Q: The target is a DNA-binding XRE family transcriptional regulator from Anaeroplasma bactoclasticum.

Target sequence: MRAGTISSIFIGQRIKDLRKNNNETIKDLSKVLNVSEATIYSWEAGQRIPRLELLVNICNKYHVSLDSFVFYEN

Starting nanobody, numbered sequentially along the chain: QVQLVESGGGLVQAGGSLRLSCAASGITSSRTAMAWYRQDPGKQRALVARILSDGSAFYDDSVKGRFTISRDNAKNTVHLQMNSLKPEDTAVYYCNAYDFSVPKFYWGQGTQVTVSS

The predicted pose of the binder on its target:
């Protein structure tokens, strides 16, 4: 089975879903990851993808695999 | 329509065991994380354990060594083996799934676990 593709929209939706499910505000997540609230907004809107280090930190924080978090199957 | 159906809750004495089961139907993606949450009255649901599609598991510190989460990858069924139960484990336990492909969280209706001393 081939690996999926990457979608900034799906990554953003997953960040938002995981954050809200953990009862966290954008401000809460920005403090944990040491990034601006504007950066979190841009990720969740699908405008930018977090750099790899931050993707790993997000996945470790929410206890999800990087594979499931970043890939979208067509 | 995605449905999560919990079973296995009930009343048990402290030191006893229960096995919770959750059957998921309608999930079409192999990229689904399954979890158990608990809810105390007046509080938000809290993660107890999560299991990924590859079988790796995370546990809240309060249940490590006592609870074991497992899944049947082929059927999207998840279990929580609860050993050495304490009165403070009393709560409503919810099955939870996150389908990364949608993406979306799904919740069951909950099953009551009551541990008497």
């Amino acid at each position: 089975m081939r690996a999926g593709t990457i979608s900034s929209i799906f990554i953003g939706q997953r960040i938002k879903d995981l954050r809200k499910n953990n009862n966290e505000t954008i401000k809460d997540l920005s403090k944990v990851l040491n990034v601006s609230e504007a950066t979190i907004y841009s990720w969740e809107a699908g405008q930018r993808i977090p750099r790899l280090e931050l993707l790993v930190n997000i996945c470790n924080k929410y206890h999800v695999s990087l594979d499931s978090f970043v890939f979208y199957e067509n | 329509q995605v449905q999560l159906v919990e079973s296995g809750g009930g009343l048990v004495q402290a030191g006893g065991s229960l096995r919770l089961s959750c059957a998921a139907s309608g999930i079409t993606s192999s990229r689904t994380a399954m979890a158990w949450y608990r809810q105390d009255p007046g509080k938000q649901r809290a993660l107890v354990a999560r299991i990924l599609s590859d079988g790796s598991a995370f546990y809240d510190d309060s249940v490590k060594g006592r609870f074991t989460i497992s899944r049947d990858n082929a059927k999207n069924t998840v279990h929580l083996q609860m050993n050495s139960l304490k009165p403070e484990d009393t709560a409503v336990y919810y099955c939870n799934a996150y389908d990364f492909s949608v993406p979306k969280f799904y919740w069951g209706q909950g099953t009551q676990v009551t541990v008497s001393s």

A: Every structure and outcome here is a computed prediction, with no lab measurement behind it.

Q: Does Phe58Thr, in the binder's CDR2, leave predicted affinity intact?

A: No, predicted affinity drops sharply. Phe58 rests against the target's His63, and with threonine no reliable pose emerges. A small polar side chain probably cannot replace the ring's broad face.

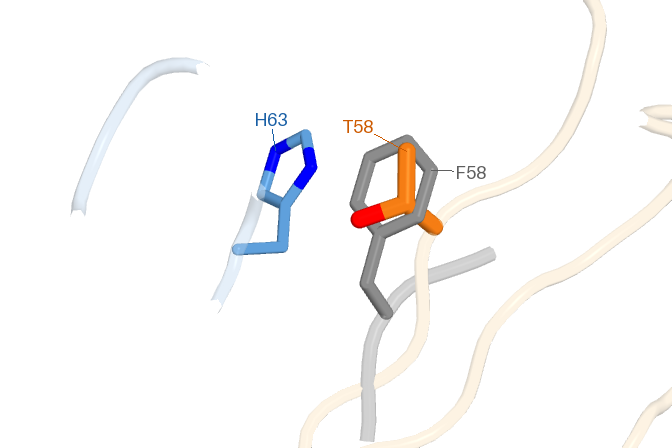
Phe58Thr beside target His63, with the old side chain gray, the new one orange and the target blue. These views use one predicted model apiece and draw its polar contacts as dashes; the text goes by what most predictions agree on, which may be fewer bonds.

Q: Would Pro103Lys with Phe105Gln, both in CDR3, hurt the modelled grip?

A: Yes, binding is expected to weaken greatly. Pro103 lies against the target's Phe10, Gln13 and Arg14, and Phe105 against its Asp17, Leu18 and Asn21. The variant cannot be placed with confidence, and the two edits' effects cannot be separated here.

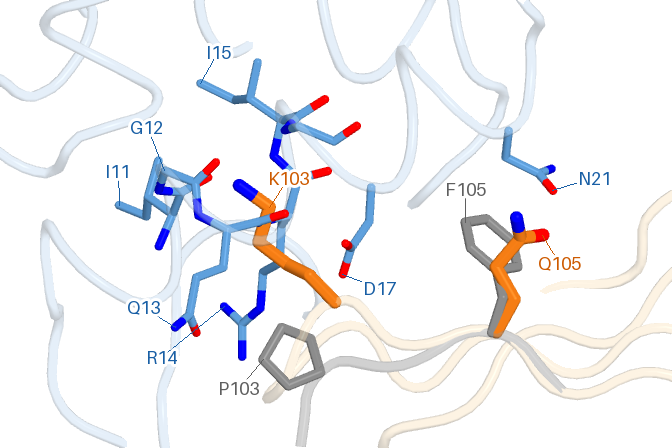
Pro103Lys and Phe105Gln laid onto the baseline pose, near target Gln13, Arg14, Asp17 and Asn21.

Q: Is the predicted effect of Ser101Leu, in CDR3, enhancing, neutral or detrimental?

A: Strongly detrimental. Serine only grazes the target's Phe10, Arg14 and Tyr72, while leucine settles against Tyr72. That closer contact does not explain the loss.

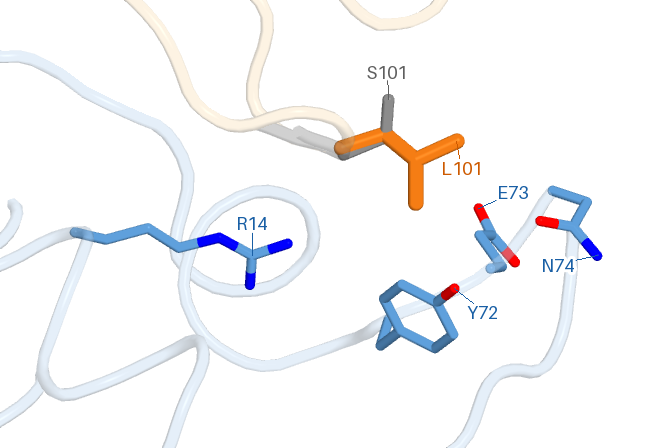
Ser101Leu with target Arg14, Tyr72, Glu73 and Asn74.

Q: What is the expected binding consequence of Ser101Asn?

A: Improvement. Where serine made only glancing contacts, asparagine lies against the target's Glu73 and hydrogen-bonds to its backbone. Its amide reaches farther than serine's hydroxyl and offers a bond leucine cannot, which may explain the gain. This variant becomes the baseline.

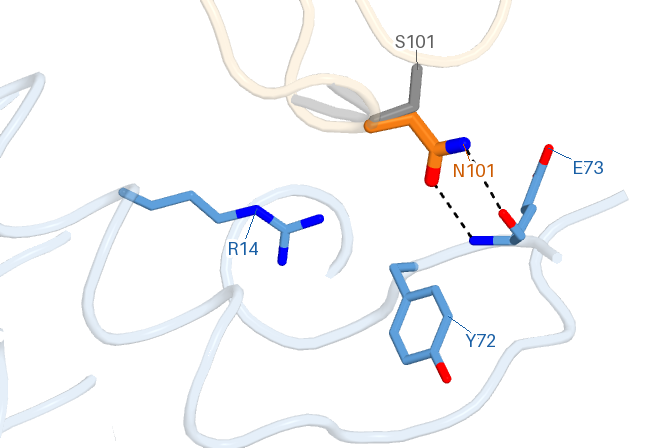
Ser101Asn with target Arg14, Tyr72 and Glu73.

Q: Does Phe58Ile preserve the computed affinity?

A: No, computed affinity falls steeply. Isoleucine still meets the target's His63, but the binder's Arg31 loses its salt bridge to target Glu73. Hydrophobicity alone seems insufficient at position 58, perhaps because histidine pairs better with a flat ring.

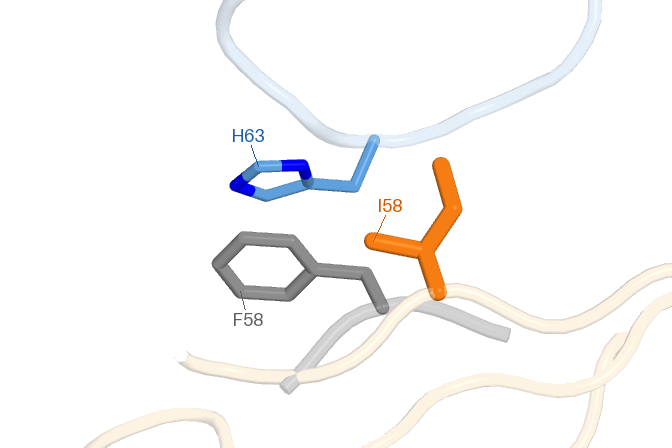
Phe58Ile beside target His63.

Q: Would Val102Ile, in CDR3, loosen the predicted hold?

A: No, binding is expected to stay about level. Either side chain just brushes the target's Phe10, so an extra carbon apparently adds little. The binder's Asn101 loses its packing against target Glu73, and the baseline keeps valine.

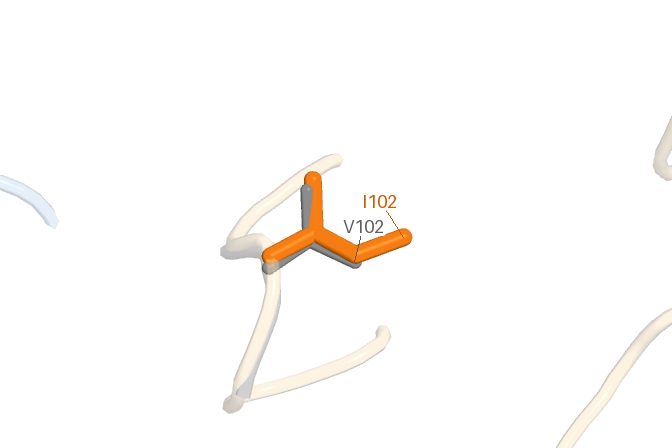
Val102Ile, with no target residue near enough to draw.

Q: How would you classify the effect of Pro103Glu on modelled affinity?

A: Strongly detrimental. The binder adopts a different pose, trading proline's contacts with the target's Phe10, Gln13 and Arg14 for salt bridges to its Arg19 and Lys20. Proline's compact, rigid ring may both fit the original patch and shape the loop.

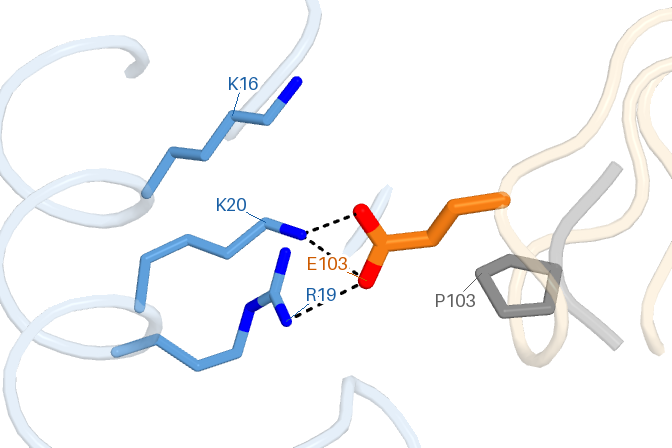
Pro103Glu with the baseline laid onto the variant's pose, near target Lys16, Arg19 and Lys20.

Q: What verdict describes predicted binding when Ala33Asp in CDR1 comes with Phe58Tyr?

A: Improvement. Ala33 has no steady contact, whereas Asp33 lightly touches the target's Val64, and Tyr58 keeps a ring against its His63. Elsewhere, the binder's Ser30 gains a backbone hydrogen bond to target Arg2. Binder Arg31 loses its salt bridge to target Glu73, and binder Arg50 its hydrogen bond to the backbone of target Tyr62. This variant alone cannot apportion the credit, and both edits enter the baseline.

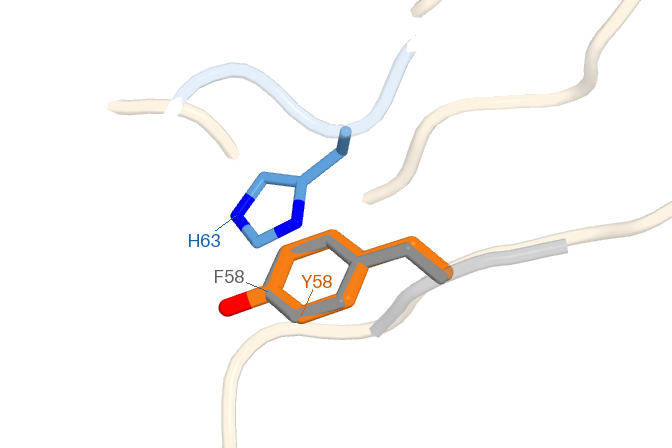
Phe58Tyr beside target His63.

Q: Does predicted affinity survive Ser53Ile in CDR2 together with Tyr98Lys in CDR3?

A: No, it is predicted to plunge, and no dependable pose remains. Ser53 only skims the target's Arg2 and Ser68, while Tyr98 lies against its Arg14 and Asp17 and hydrogen-bonds to the latter. Tyrosine has more contacts to lose, but either edit could be responsible.

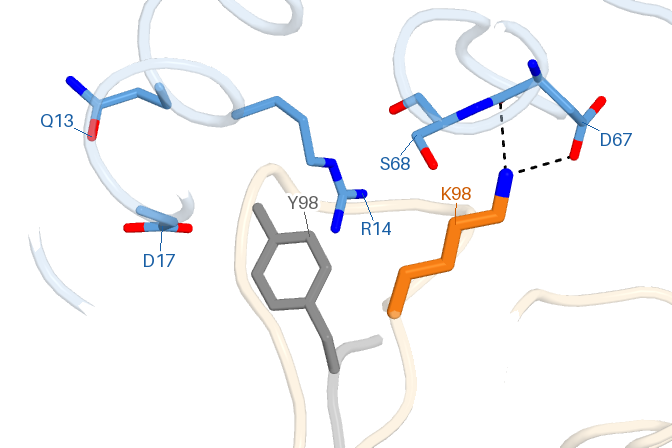
Tyr98Lys with target Gln13, Arg14, Asp17, Asp67 and Ser68.

Q: Would Asp33Thr hurt the modelled grip?

A: Yes, modelled binding weakens. Aspartate's light touch on the target's Val64 gives way to no steady contact, although binder Arg50 regains its bond to the backbone of target Tyr62. Aspartate thus appears useful in its own right, for reasons these contacts leave unclear.

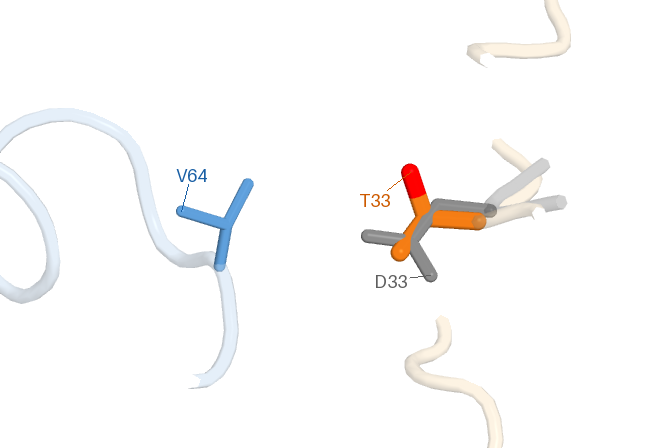
Asp33Thr near target Val64.

Q: Is Phe105Gln alone predicted to be enhancing, neutral or detrimental?

A: Detrimental. Glutamine keeps the contact with the target's Asn21 but gives up Asp17 and Leu18. The binder's Tyr98 now meets target Leu18, and its Trp107 meets target Asn21, apparently without making up for the ring's coverage of this helix.

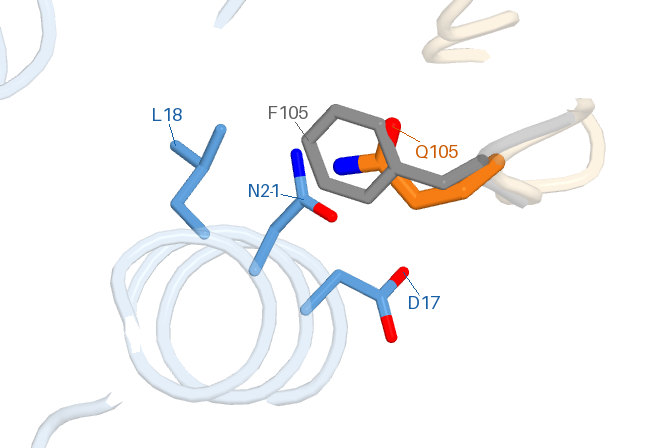
Phe105Gln with target Asp17, Leu18 and Asn21.

Q: What does Arg50Lys, in CDR2, mean for computed binding?

A: Improvement. Arginine rests on the target's His63 and hydrogen-bonds to its backbone. Lysine does both and also bonds to the backbone of target Tyr62, so its compact charged tip may fit the neighboring carbonyls better. Lys50 joins the baseline.

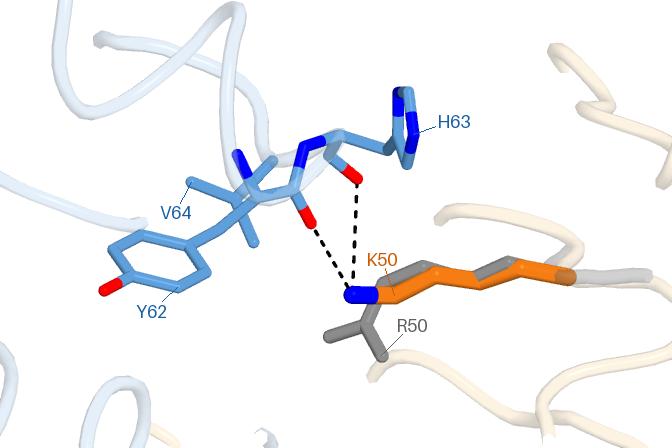
Arg50Lys with target Tyr62, His63 and Val64.

Q: Does Tyr98Glu leave predicted affinity intact?

A: No, predicted affinity drops heavily. Tyrosine covers the target's Arg14 and Asp17, whereas the glutamate variant has no trustworthy pose. Losing the ring and its hydrogen-bonding hydroxyl probably matters, and a negative charge near Asp17 may add repulsion.

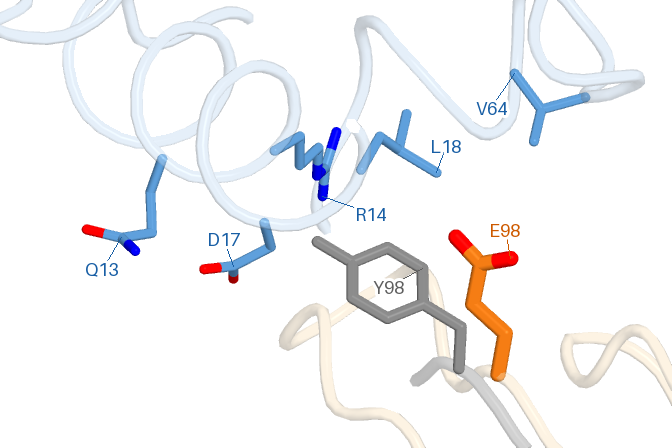
Tyr98Glu with target Gln13, Arg14, Asp17, Leu18 and Val64.

Q: Would Lys50Leu weaken the expected hold on the target?

A: Yes, severely, and the predicted placement becomes uncertain. Leucine's side chain cannot donate lysine's hydrogen bonds to the backbone of target Tyr62 and His63. Arginine can also donate such bonds, which suggests that this position needs a donor.

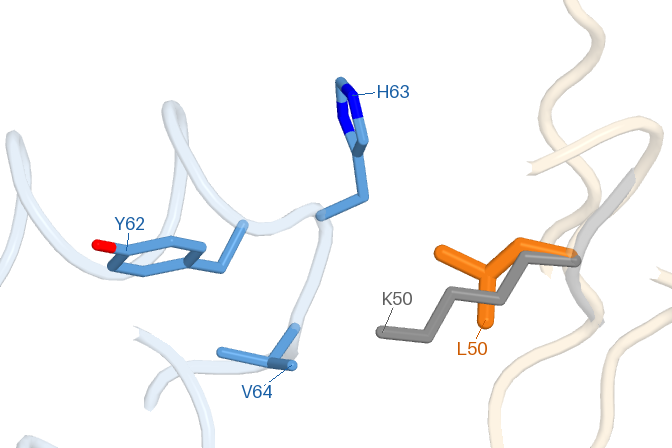
Lys50Leu laid onto the baseline pose, near target Tyr62, His63 and Val64.

Q: How would you classify Phe100Gly, in CDR3, for modelled affinity?

A: Strongly detrimental. Phenylalanine nestles among the target's Arg14, Val64, Ser68 and Phe69. Glycine keeps only the backbone hydrogen bond to Arg14, and the binder's Tyr98 also stops packing against that arginine. The ring appears to be a central anchor.

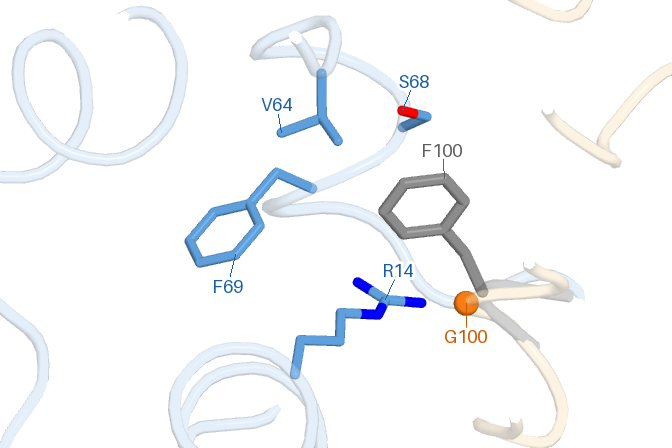
Phe100Gly with target Arg14, Val64, Ser68 and Phe69.

Q: How does predicted binding respond to Leu52Trp in CDR2 plus Phe100Leu?

A: Decline, and a large one, with no convincing pose. Tryptophan may crowd the spot where Leu52 meets the target's Val64, or leucine may underfill the space Phe100 occupies beside it. Neither edit can be singled out.

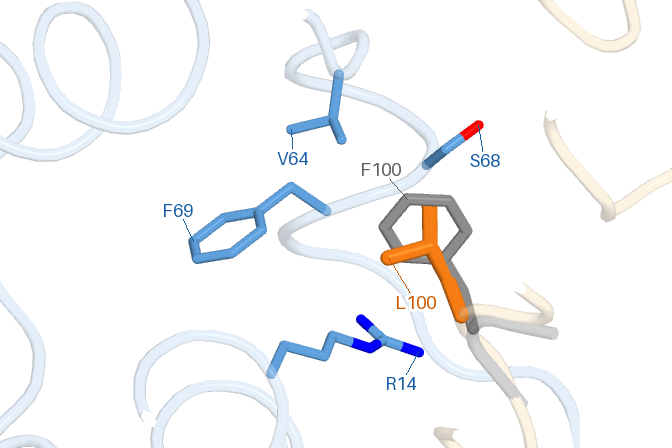
Phe100Leu with target Arg14, Val64, Ser68 and Phe69.

Q: Does Ser53Val preserve the computed affinity?

A: Yes, computed affinity is about the same. Serine grazes the target's Ser68, and valine grazes both that residue and Arg2, suggesting a peripheral position. The binder's Asn101 loses its packing against target Glu73, and the baseline keeps serine.

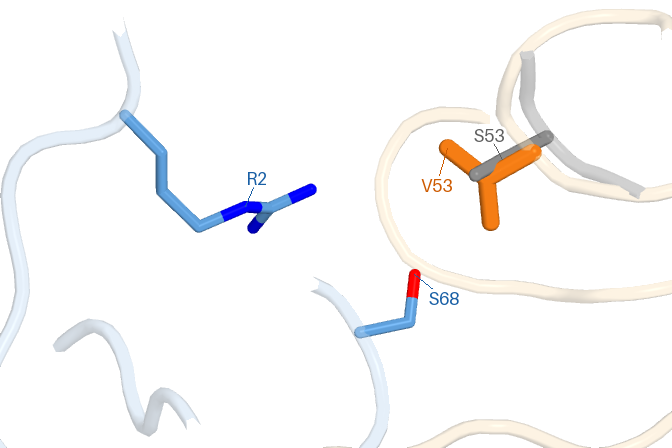
Ser53Val with target Arg2 and Ser68.

Q: Would Asn96Phe, in CDR3, hurt the predicted grip?

A: Yes, predicted binding is far weaker. Asparagine hardly reaches the target's Asn21, while phenylalanine presses against it, so the contacts do not account for the loss. The larger ring might disturb the base of the loop.

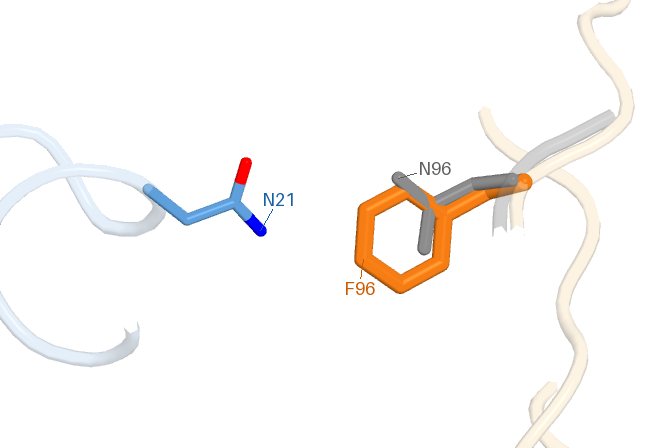
Asn96Phe beside target Asn21.

Q: Which design comes out best overall?

A: The one carrying Ala33Asp, Arg50Lys, Phe58Tyr and Ser101Asn. It is predicted to bind far better than the start, with a confidently modelled interface.

Its sequence: QVQLVESGGGLVQAGGSLRLSCAASGITSSRTDMAWYRQDPGKQRALVAKILSDGSAYYDDSVKGRFTISRDNAKNTVHLQMNSLKPEDTAVYYCNAYDFNVPKFYWGQGTQVTVSS

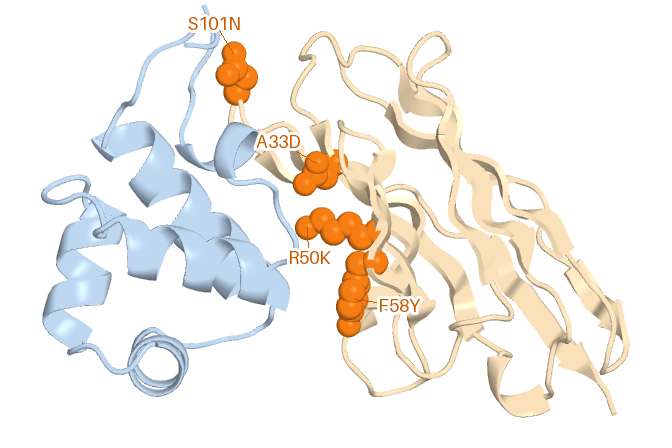
The whole final complex, with the target pale blue, the binder pale orange and side chains that differ from the start as orange spheres.

Q: What does this target want from a binder?

A: The predictions favor a CDR3 that lays rings against the target's helices. That means Tyr98 on target Arg14 and Asp17, Phe100 among target Arg14, Val64, Ser68 and Phe69, Pro103 by target Phe10 and Gln13, and Phe105 across target Asp17, Leu18 and Asn21.

They also favor hydrogen-bond donors that reach the target's backbone, with Lys50 at target Tyr62 and His63 and Asn101 at target Glu73. Binder position 58 does best with an aromatic ring against target His63, and position 33 prefers aspartate to threonine. The binder's Arg31 forms salt bridges to target Asp67 and Glu73, and its framework residues Tyr37 and Gln44 bond to target Asn21 and Asn23, though no variant probes those three binder positions.

The predictions argue against swapping the interface rings for small, branched or polar side chains, and against placing leucine at binder positions 50 or 101 or phenylalanine at 96. Modest changes at the peripheral positions 53 and 102 appear tolerated but bring no predicted gain.